How does an antibody grip a surface crowded with positive charge? The target, the protein component of ribonuclease P from Polyangiaceae, presents arginines and lysines interspersed with hydrophobic patches, so a binder has both charges to pair and greasy side chains to cover. Every structure and binding outcome here is computed, not measured.

The target: MPRQTFTRAQRLRRRPDFLRVQEGGARVTTRHLLILIAPRPDDTTTRLGVVASRKVGCAVQRNRAKRLLREVFRRNVASFPRGVDVVVIVRPGVDELACAELEAEVQAVLPLVRKRASGKPNSSTQADPRNRSGDGRKGGP

The starting antibody Fv: VH: EVQLVESGGGLVQPGGSLRLSCEASEIIFSLNEMNWVRQAPGKGLEWVSIIGTVVSNLYADSVKGRFTISRDNSKNTMYLQMNSLRAEDTAVYYCARQDLLDNELFWGQGTLVTVSS VL: QSVLTQPPSVSAAPGQKVTISCSGSSSDFEDDMISWYQQLPGTAPKLLIYDNDRRASGIPDRFSGSKSGTSATLGITGLQTGDEADYYCGTTDASTYGLVFGGGTKLTVL

Predicted complex (target, then binder):
């Protein structure tokens, strides 16, 4: 198995990649996490993007949540589905968790994450046939 | 909290069209999904359509090909274009916002659509 | 699409406890979080419970929720006449099948 440490290239950073996961991804919700998963077209590696809104807290709390999630991801990479982009959006209350508590929450939900990553996509996930009505206009949100 | 106000309901003949609007009291664009849910007289809640930043537009099978959901961010407004209306589309149409972080669904007060000859 | 089954009606006297069940038939129900809504006559639905067991802001603690396997339950204790309403369960993950609502349960306080 490769090392469980991820490089900069294993981070999901580009807006089109976030939009693709958001528009067609499977969704899993836990008490502190919203997890979105989409297959990567031509790659067997898995990337992580972490989003923390102002609802989570101040900049320090948001950055801590992102650091903890990246560490939990690195330690558990073998348990994540292969060849996916994963966007984790933190929910309120995550700032109160120790790393071990957050890792336990992630580990507990990983079977569902794997199940949803291998399931069929939404039956109606494509854009409206009229071309302009997918997210309200052509070109996304 | 965000308030949602629906408008555009009314009486229309079968085969006709209406456009419903849902105006929010503040901007709702990040980590939110906006829904149309309808309730026929004396009946339960029926989901109709969704638009959002997390999920692609989806439609209930009963309305696919006839209804189109859209939004105009500059007006903080969501729309439901309803074409080829049928008597079974008669209902109060609610706009509902789901904040994905809290998983809460907030409801407007609804607008009545009546499809009758 | 999934179907959520609720009893069509329940009743109890003021001060008593009532429970309202919500049953799903799919694995997506097991994996989703369930919300509960109150609809008073002539009004829009109002959120009571989200995330299976969390009360929405302003909802008294005599309202409670739980979910296990293919079943969810709304509990109401200390019944008041103002609790007479229709109650709906609903899914929260629209990304698979859209939102699904139960058929509703009419609560009568006798």
């Amino acid at each position: 198995m490769p090392r469980q440490t991820f490089t900069r290239a294993q981070r999901l950073r580009r807006r089109p990649d976030f939009l693709r996961v958001q528009e067609g991804g499977a969704r899993v919700t836990t008490r502190h996490l919203l997890i979105l998963i989409a297959p990567r077209p031509d790659d067997t590696t898995t990337r992580l993007g972490v989003v923390a809104s102002r609802k989570v807290g101040c900049a320090v709390q948001r950055n801590r949540a992102k650091r903890l999630l990246r560490e939990v991801f690195r330690r558990n990479v073998a348990s994540f589905p292969r060849g996916v982009d994963v966007v984790v959006i933190v929910r309120p209350g995550v700032d109160e968790l120790a790393c071990a508590e957050l890792e336990a929450e992630v580990q507990a939900v990983l079977p569902l994450v794997r199940k949803r990553a291998s399931g069929k996509p939404n039956s109606s996930t494509q854009a409206d046939p009229r071309n302009r009505s997918g997210d309200g206009r052509k070109g996304g949100p | 909290e965000v308030q949602l106000v629906e408008s555009g309901g009314g009486l229309v003949q079968p085969g006709g069209s209406l456009r419903l609007s849902c105006e929010a009291s503040e901007i709702i664009f990040s980590l939110n999904e906006m829904n149309w849910v309808r309730q026929a007289p004396g009946k339960g809640l029926e989901w109709v359509s969704i638009i959002g930043t997390v999920v692609s537009n989806l439609y209930a099978d009963s309305v696919k090909g006839r209804f189109t959901i859209s939004r105009d961010n500059s007006k903080n407004t969501m729309y439901l274009q309803m074409n080829s209306l049928r008597a079974e589309d008669t209902a109060v149409y609610y706009c509902a916002r789901q904040d994905l972080l809290d998983n809460e669904l907030f409801w407007g007060q609804g607008t009545l659509v009546t499809v009758s000859s | 699409q999934s179907v959520l089954t609720q009893p069509p009606s329940v009743s109890a006297a003021p001060g008593q406890k009532v429970t309202i069940s919500c049953s799903g038939s799919s694995s997506d129900f097991e994996d989703d979080m369930i919300s509960w809504y109150q609809q008073l006559p002539g009004t829009a639905p109002k959120l009571l419970i989200y995330d299976n067991d969390r009360r929405a802001s302003g909802i008294p603690d005599r309202f409670s929720g739980s979910k296990s396997g293919t079943s969810a339950t709304l509990g109401i204790t200390g019944l008041q006449t103002g609790d007479e309403a229709d109650y709906y369960c609903g899914t929260t993950d629209a990304s698979t099948y859209g939102l699904v609502f139960g058929g509703g349960t009419k609560l009568t306080v006798l």

Numbering runs sequentially along each chain. Antibody residues are marked heavy-chain or light-chain, and unmarked residues belong to the target. Each step is compared with the parent sequence, the best design so far.

What should we expect from heavy-chain I51V and L100S with light-chain R54E? Probably much weaker binding. In the parent, heavy-chain Ile51 has no steady contact, heavy-chain Leu100 rests against Leu34, and light-chain Arg54 sits beside the like-charged Arg31. The variant has no reliable pose. Losing the leucine may outweigh any relief of repulsion, but the swaps can't be separated.

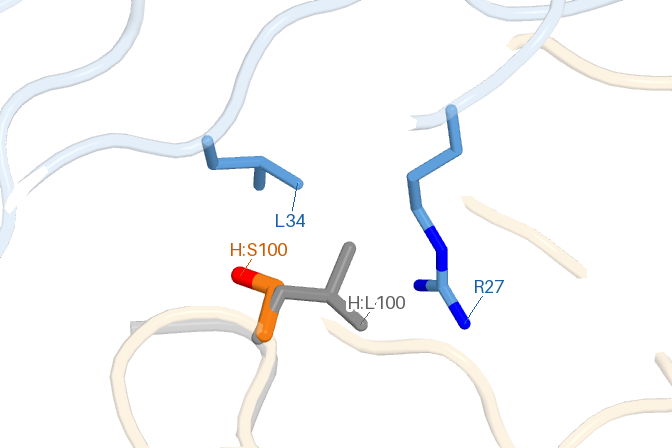
Heavy-chain L100S overlaid on the parent pose near Arg27 and Leu34, with the old side chain gray, the new one orange and target residues blue. Throughout, dashed lines are the polar contacts of just the one model drawn; a bond that most other predictions lack is treated as absent in the text.

Will heavy-chain E33W and L101Y with light-chain S27A bind worse? Yes, the prediction is worse. Heavy-chain position 33 trades its salt bridge to Arg27 for packing on Glu23. Heavy-chain Tyr101 reaches Val51, Ser53 and Ile89 but loses the leucine's contact with Lys55 and backbone hydrogen bond to Arg91. Light-chain position 27 stops grazing Lys115. The new packing apparently can't repay the lost polar bonds.

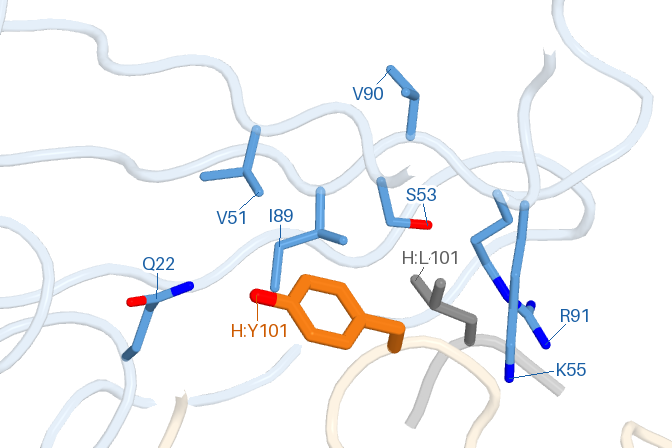
Heavy-chain L101Y among Val51, Ser53, Lys55, Ile89 and Arg91.

True or false: heavy-chain T53E with light-chain R54D costs binding? True, and the predicted loss is large. Heavy-chain Thr53 only brushes Gln22 and Pro141, and the light-chain swap puts an acid where Arg31 might welcome it, yet no dependable pose emerges. The contacts don't explain why.

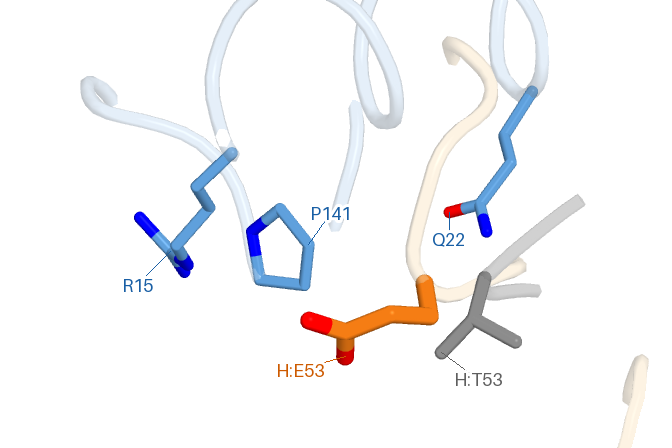
Heavy-chain T53E overlaid on the parent pose near Arg15, Gln22 and Pro141.

Is binding lower or higher after heavy-chain L31Y and D99Y with light-chain D93E? Far lower, by prediction. Heavy-chain Leu31 lies against Ile89, heavy-chain Asp99 pairs with Lys55, and light-chain Asp93 bridges Arg27 and Arg116. Changing all three leaves the pose uncertain. Tyrosine can't replace a charge pair, which may be part of the cost.

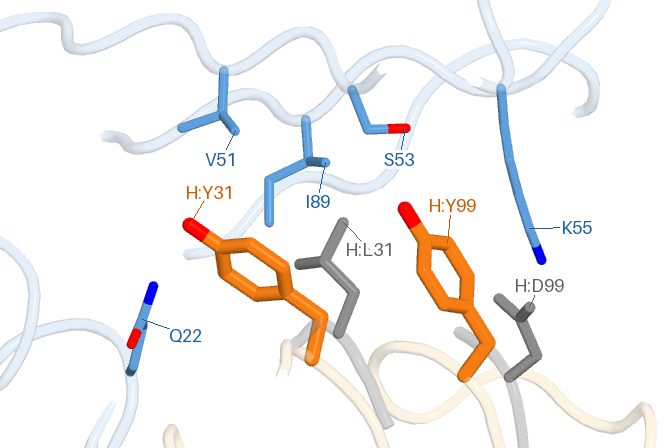
Heavy-chain D99Y and L31Y overlaid on the parent pose near Gln22, Lys55 and Ile89.

Is heavy-chain T53I worth synthesizing for tighter binding? Likely yes: predicted binding improves, and this becomes the parent sequence. The isoleucine lightly touches Gln22 and Glu23, where threonine brushed Gln22 and Pro141. The pose shifts, and heavy-chain Leu101 leaves Lys55. A nonpolar side chain may sit better against this helix, though such faint contacts explain little.

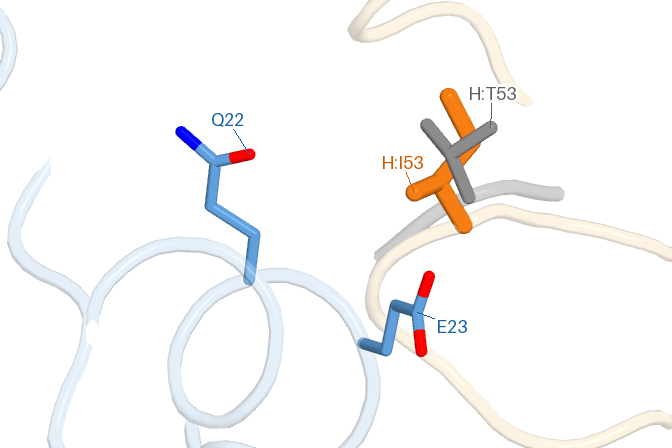
Heavy-chain T53I beside Gln22 and Glu23, with the old binder overlaid on the new pose.

Which way do heavy-chain I53K and L101F with light-chain D53E move affinity? Probably sharply downward. The swaps add charge beside Gln22 and Glu23, put a ring where leucine meets Ile89 and Arg91, and lengthen the acid paired with Arg31. No trustworthy pose results, so the culprit is unclear.

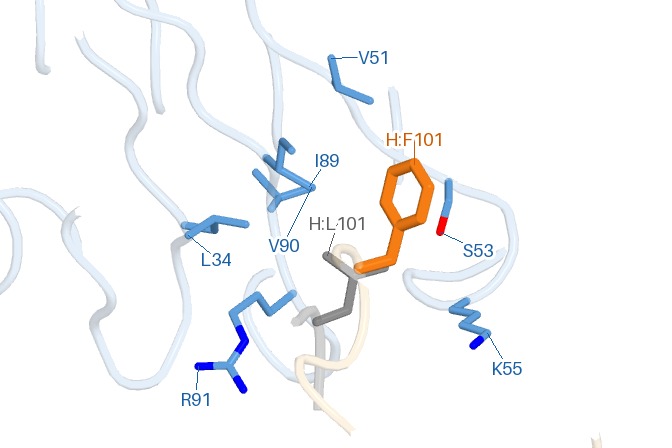
Heavy-chain L101F with Leu34, Lys55, Ile89 and Arg91.

What is the expected outcome of light-chain S95D? Greatly diminished binding. The serine skims Arg27 and Arg116, but the aspartate finds no steady partner. As the pose shifts, light-chain Tyr97 gains contact with Arg27, while light-chain Thr92 and Asp93 lose their bonds to it and heavy-chain Val54 leaves Leu36. The cost may lie in that rearrangement.

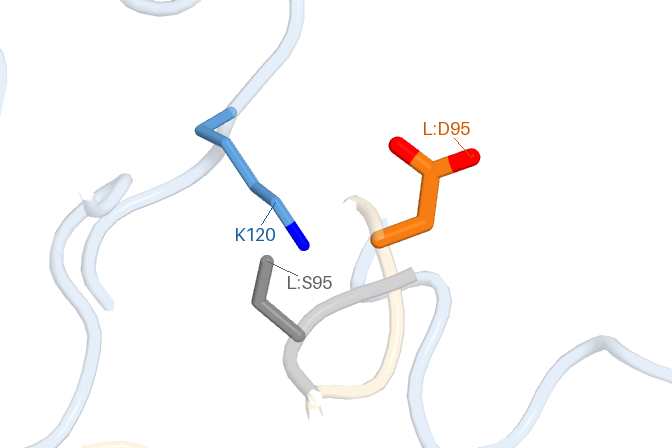
Light-chain S95D near Lys120, with the old binder overlaid on the new pose.

Does heavy-chain L101I with light-chain D28E bind worse? No, it is predicted to bind better, and both swaps carry forward. The isoleucine keeps the Ile89 contact and the backbone hydrogen bond to Arg91, and now also packs against that arginine. Light-chain Glu28 has no steady contact, where aspartate grazed Lys115, and light-chain Asp93 loses Arg27. A snugger aliphatic fit is plausible, but neither swap is tested alone.

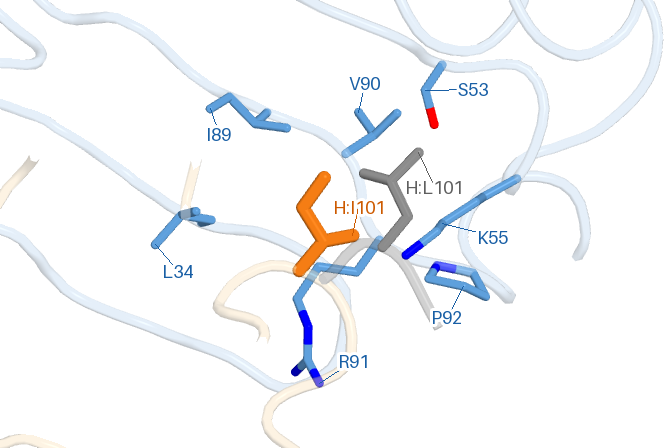
Heavy-chain L101I among Leu34, Lys55, Ile89, Arg91 and Pro92.

True or false: heavy-chain N57T and L58K with light-chain D31Y sacrifice binding? False; the model shows a gain, and all three join the parent sequence. Light-chain Tyr31 covers Val109 as well as Leu112, a hydrophobic patch that should suit a ring better than an acid. Heavy-chain positions 57 and 58 give up glancing contacts around Arg132, and the lysine brushes Asn122, Ser124 and Thr125.

The pose also moves: heavy-chain Val54 leaves Arg27 and Leu36 for Glu23, heavy-chain Ser56 forms a backbone hydrogen bond to Glu23, and heavy-chain Ile101 slips off Ile89. The credit belongs to the set.

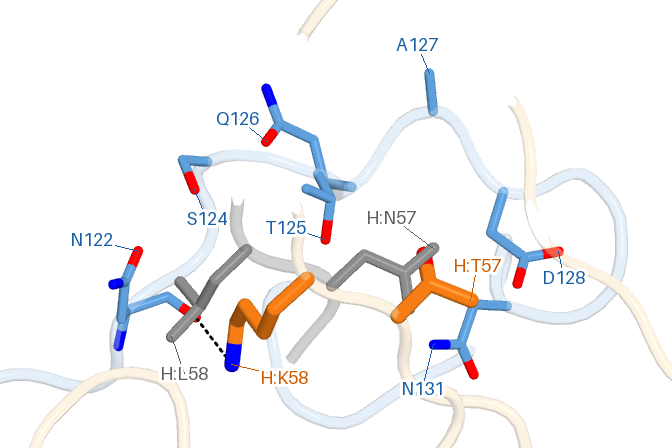
Heavy-chain L58K and N57T beside target residues from Asn122 to Asn131.

Is binding lower or higher after light-chain S95L? Neither; the prediction is essentially the same, so the parent stays. Serine hardly reaches Asn122, and leucine finds nothing steady to cover.

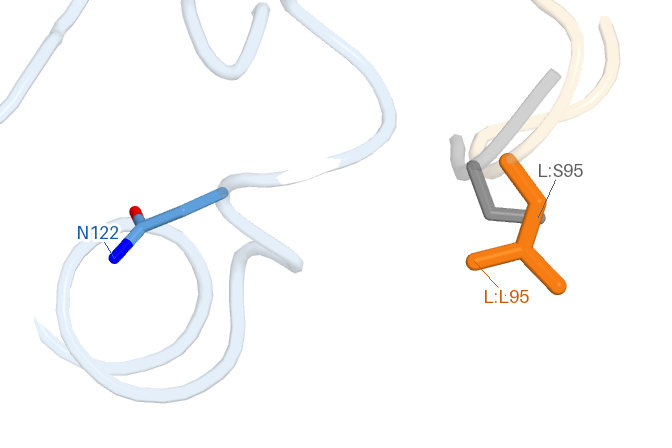
Light-chain S95L near Asn122.

Is heavy-chain V55G with light-chain A94D and S95D worth making for a tighter grip? Probably not; predicted binding looks unchanged. Light-chain Asp94 adds a salt bridge to alanine's packing on Arg116, and light-chain Asp95 grazes Lys120 instead of Asn122. Heavy-chain position 55 loses faint contacts with Glu23 and Asn131, and heavy-chain Ser56 releases Glu23. Gains and losses may cancel. The harm from light-chain S95D evidently depends on its surroundings.

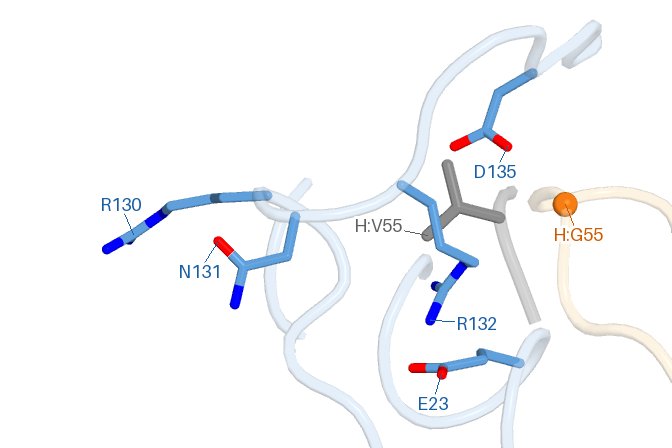
Heavy-chain V55G near Glu23, Arg130, Asn131, Arg132 and Asp135.

In which direction does heavy-chain V55G alone shift affinity? Likely neither. Glycine makes no steady contact, heavy-chain Ser56 loses its hydrogen bond to Glu23, and heavy-chain Val54 picks up Gln22. The lost valine appears to contribute little.

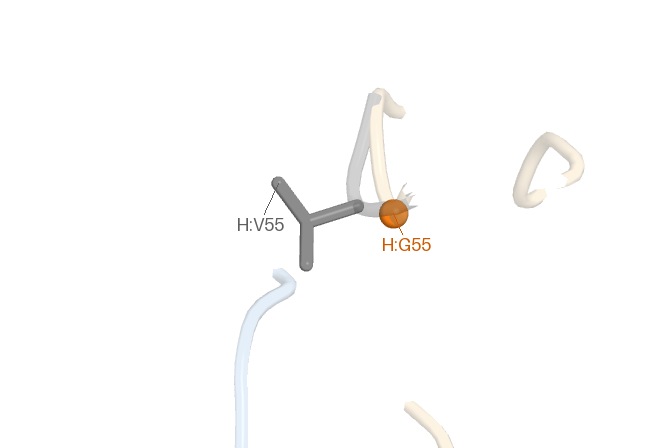
Heavy-chain V55G, with the old binder overlaid on the new pose and no target residue close enough to draw.

What should heavy-chain L31F with V55G do? Probably leave binding unchanged. Phenylalanine keeps leucine's contact with Ile89 and adds Val51, while the glycine's loop behaves as before. The patch seems to accept a ring without rewarding it.

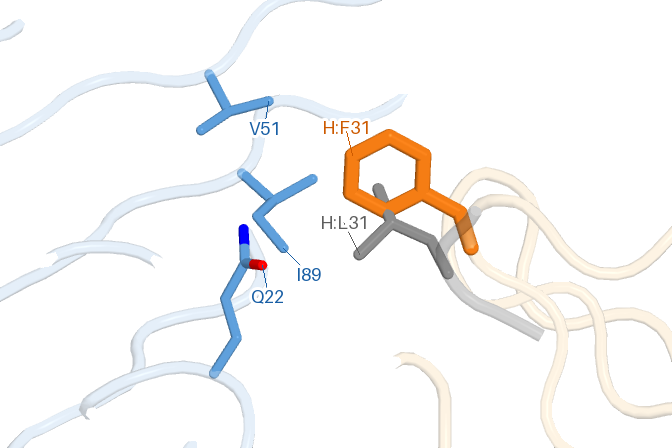
Heavy-chain L31F beside Gln22, Val51 and Ile89.

Will heavy-chain V55G and S56G with light-chain S95E bind worse? No, about equally in the model. Heavy-chain Gly55 has no steady partner, and heavy-chain Gly56 merely brushes Glu23, which suggests serine's hydrogen bond is dispensable. Light-chain Glu95 skims Asn122 and Ser123 without forming a salt bridge.

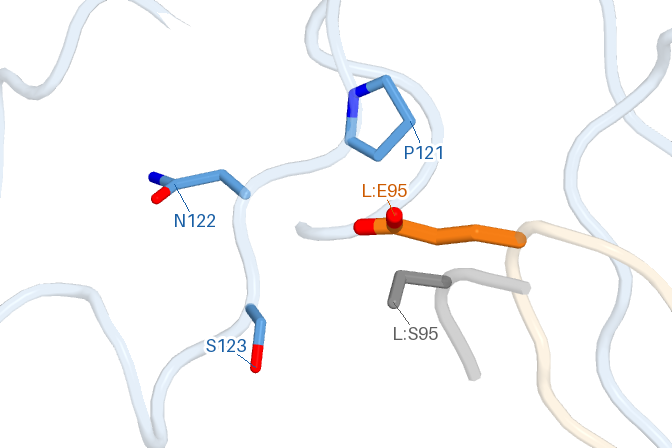
Light-chain S95E near Pro121, Asn122 and Ser123.

The best design comes from step nine, combining heavy-chain T53I, N57T, L58K and L101I with light-chain D28E and D31Y. It is predicted to bind far better than the start, with a confidently modelled interface.

Its sequence: VH: EVQLVESGGGLVQPGGSLRLSCEASEIIFSLNEMNWVRQAPGKGLEWVSIIGIVVSTKYADSVKGRFTISRDNSKNTMYLQMNSLRAEDTAVYYCARQDLIDNELFWGQGTLVTVSS VL: QSVLTQPPSVSAAPGQKVTISCSGSSSEFEYDMISWYQQLPGTAPKLLIYDNDRRASGIPDRFSGSKSGTSATLGITGLQTGDEADYYCGTTDASTYGLVFGGGTKLTVL

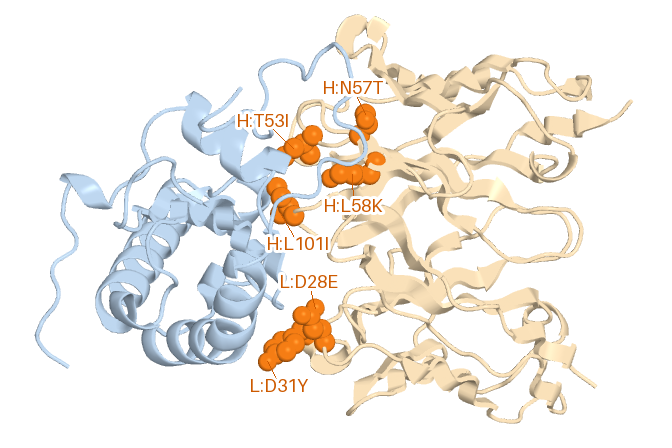
The whole final complex, with the target pale blue, the binder pale orange and the changed side chains as orange spheres.

So what does this target want? The predictions favor well-placed acids: heavy-chain Glu33 for Arg27, heavy-chain Asp99 and Asp102 for Lys55, light-chain Asp51 for Arg91 and light-chain Asp53 for Arg31. In the finished model, light-chain Glu28 also bridges Lys115 and Arg116.

Among those charges, they favor hydrophobic cover: heavy-chain Leu31 or Phe31 on Ile89, heavy-chain Ile53 on Gln22, heavy-chain Leu100 on Leu34, light-chain Met33 on Thr29 and Thr30, and light-chain Tyr31 on Val109 and Leu112. Heavy-chain Ile101 ends up against Lys55 and Pro92, its backbone bonded to Arg91.

They discourage removing the heavy-chain salt bridges, charge at heavy-chain position 53, rings at heavy-chain position 101 and acids at light-chain position 54, though all these warnings come from combined swaps. Heavy-chain positions 55 and 56 and light-chain position 95 offer no predicted gain with the residues tried, and simply adding acid to face this basic surface is no dependable route to one.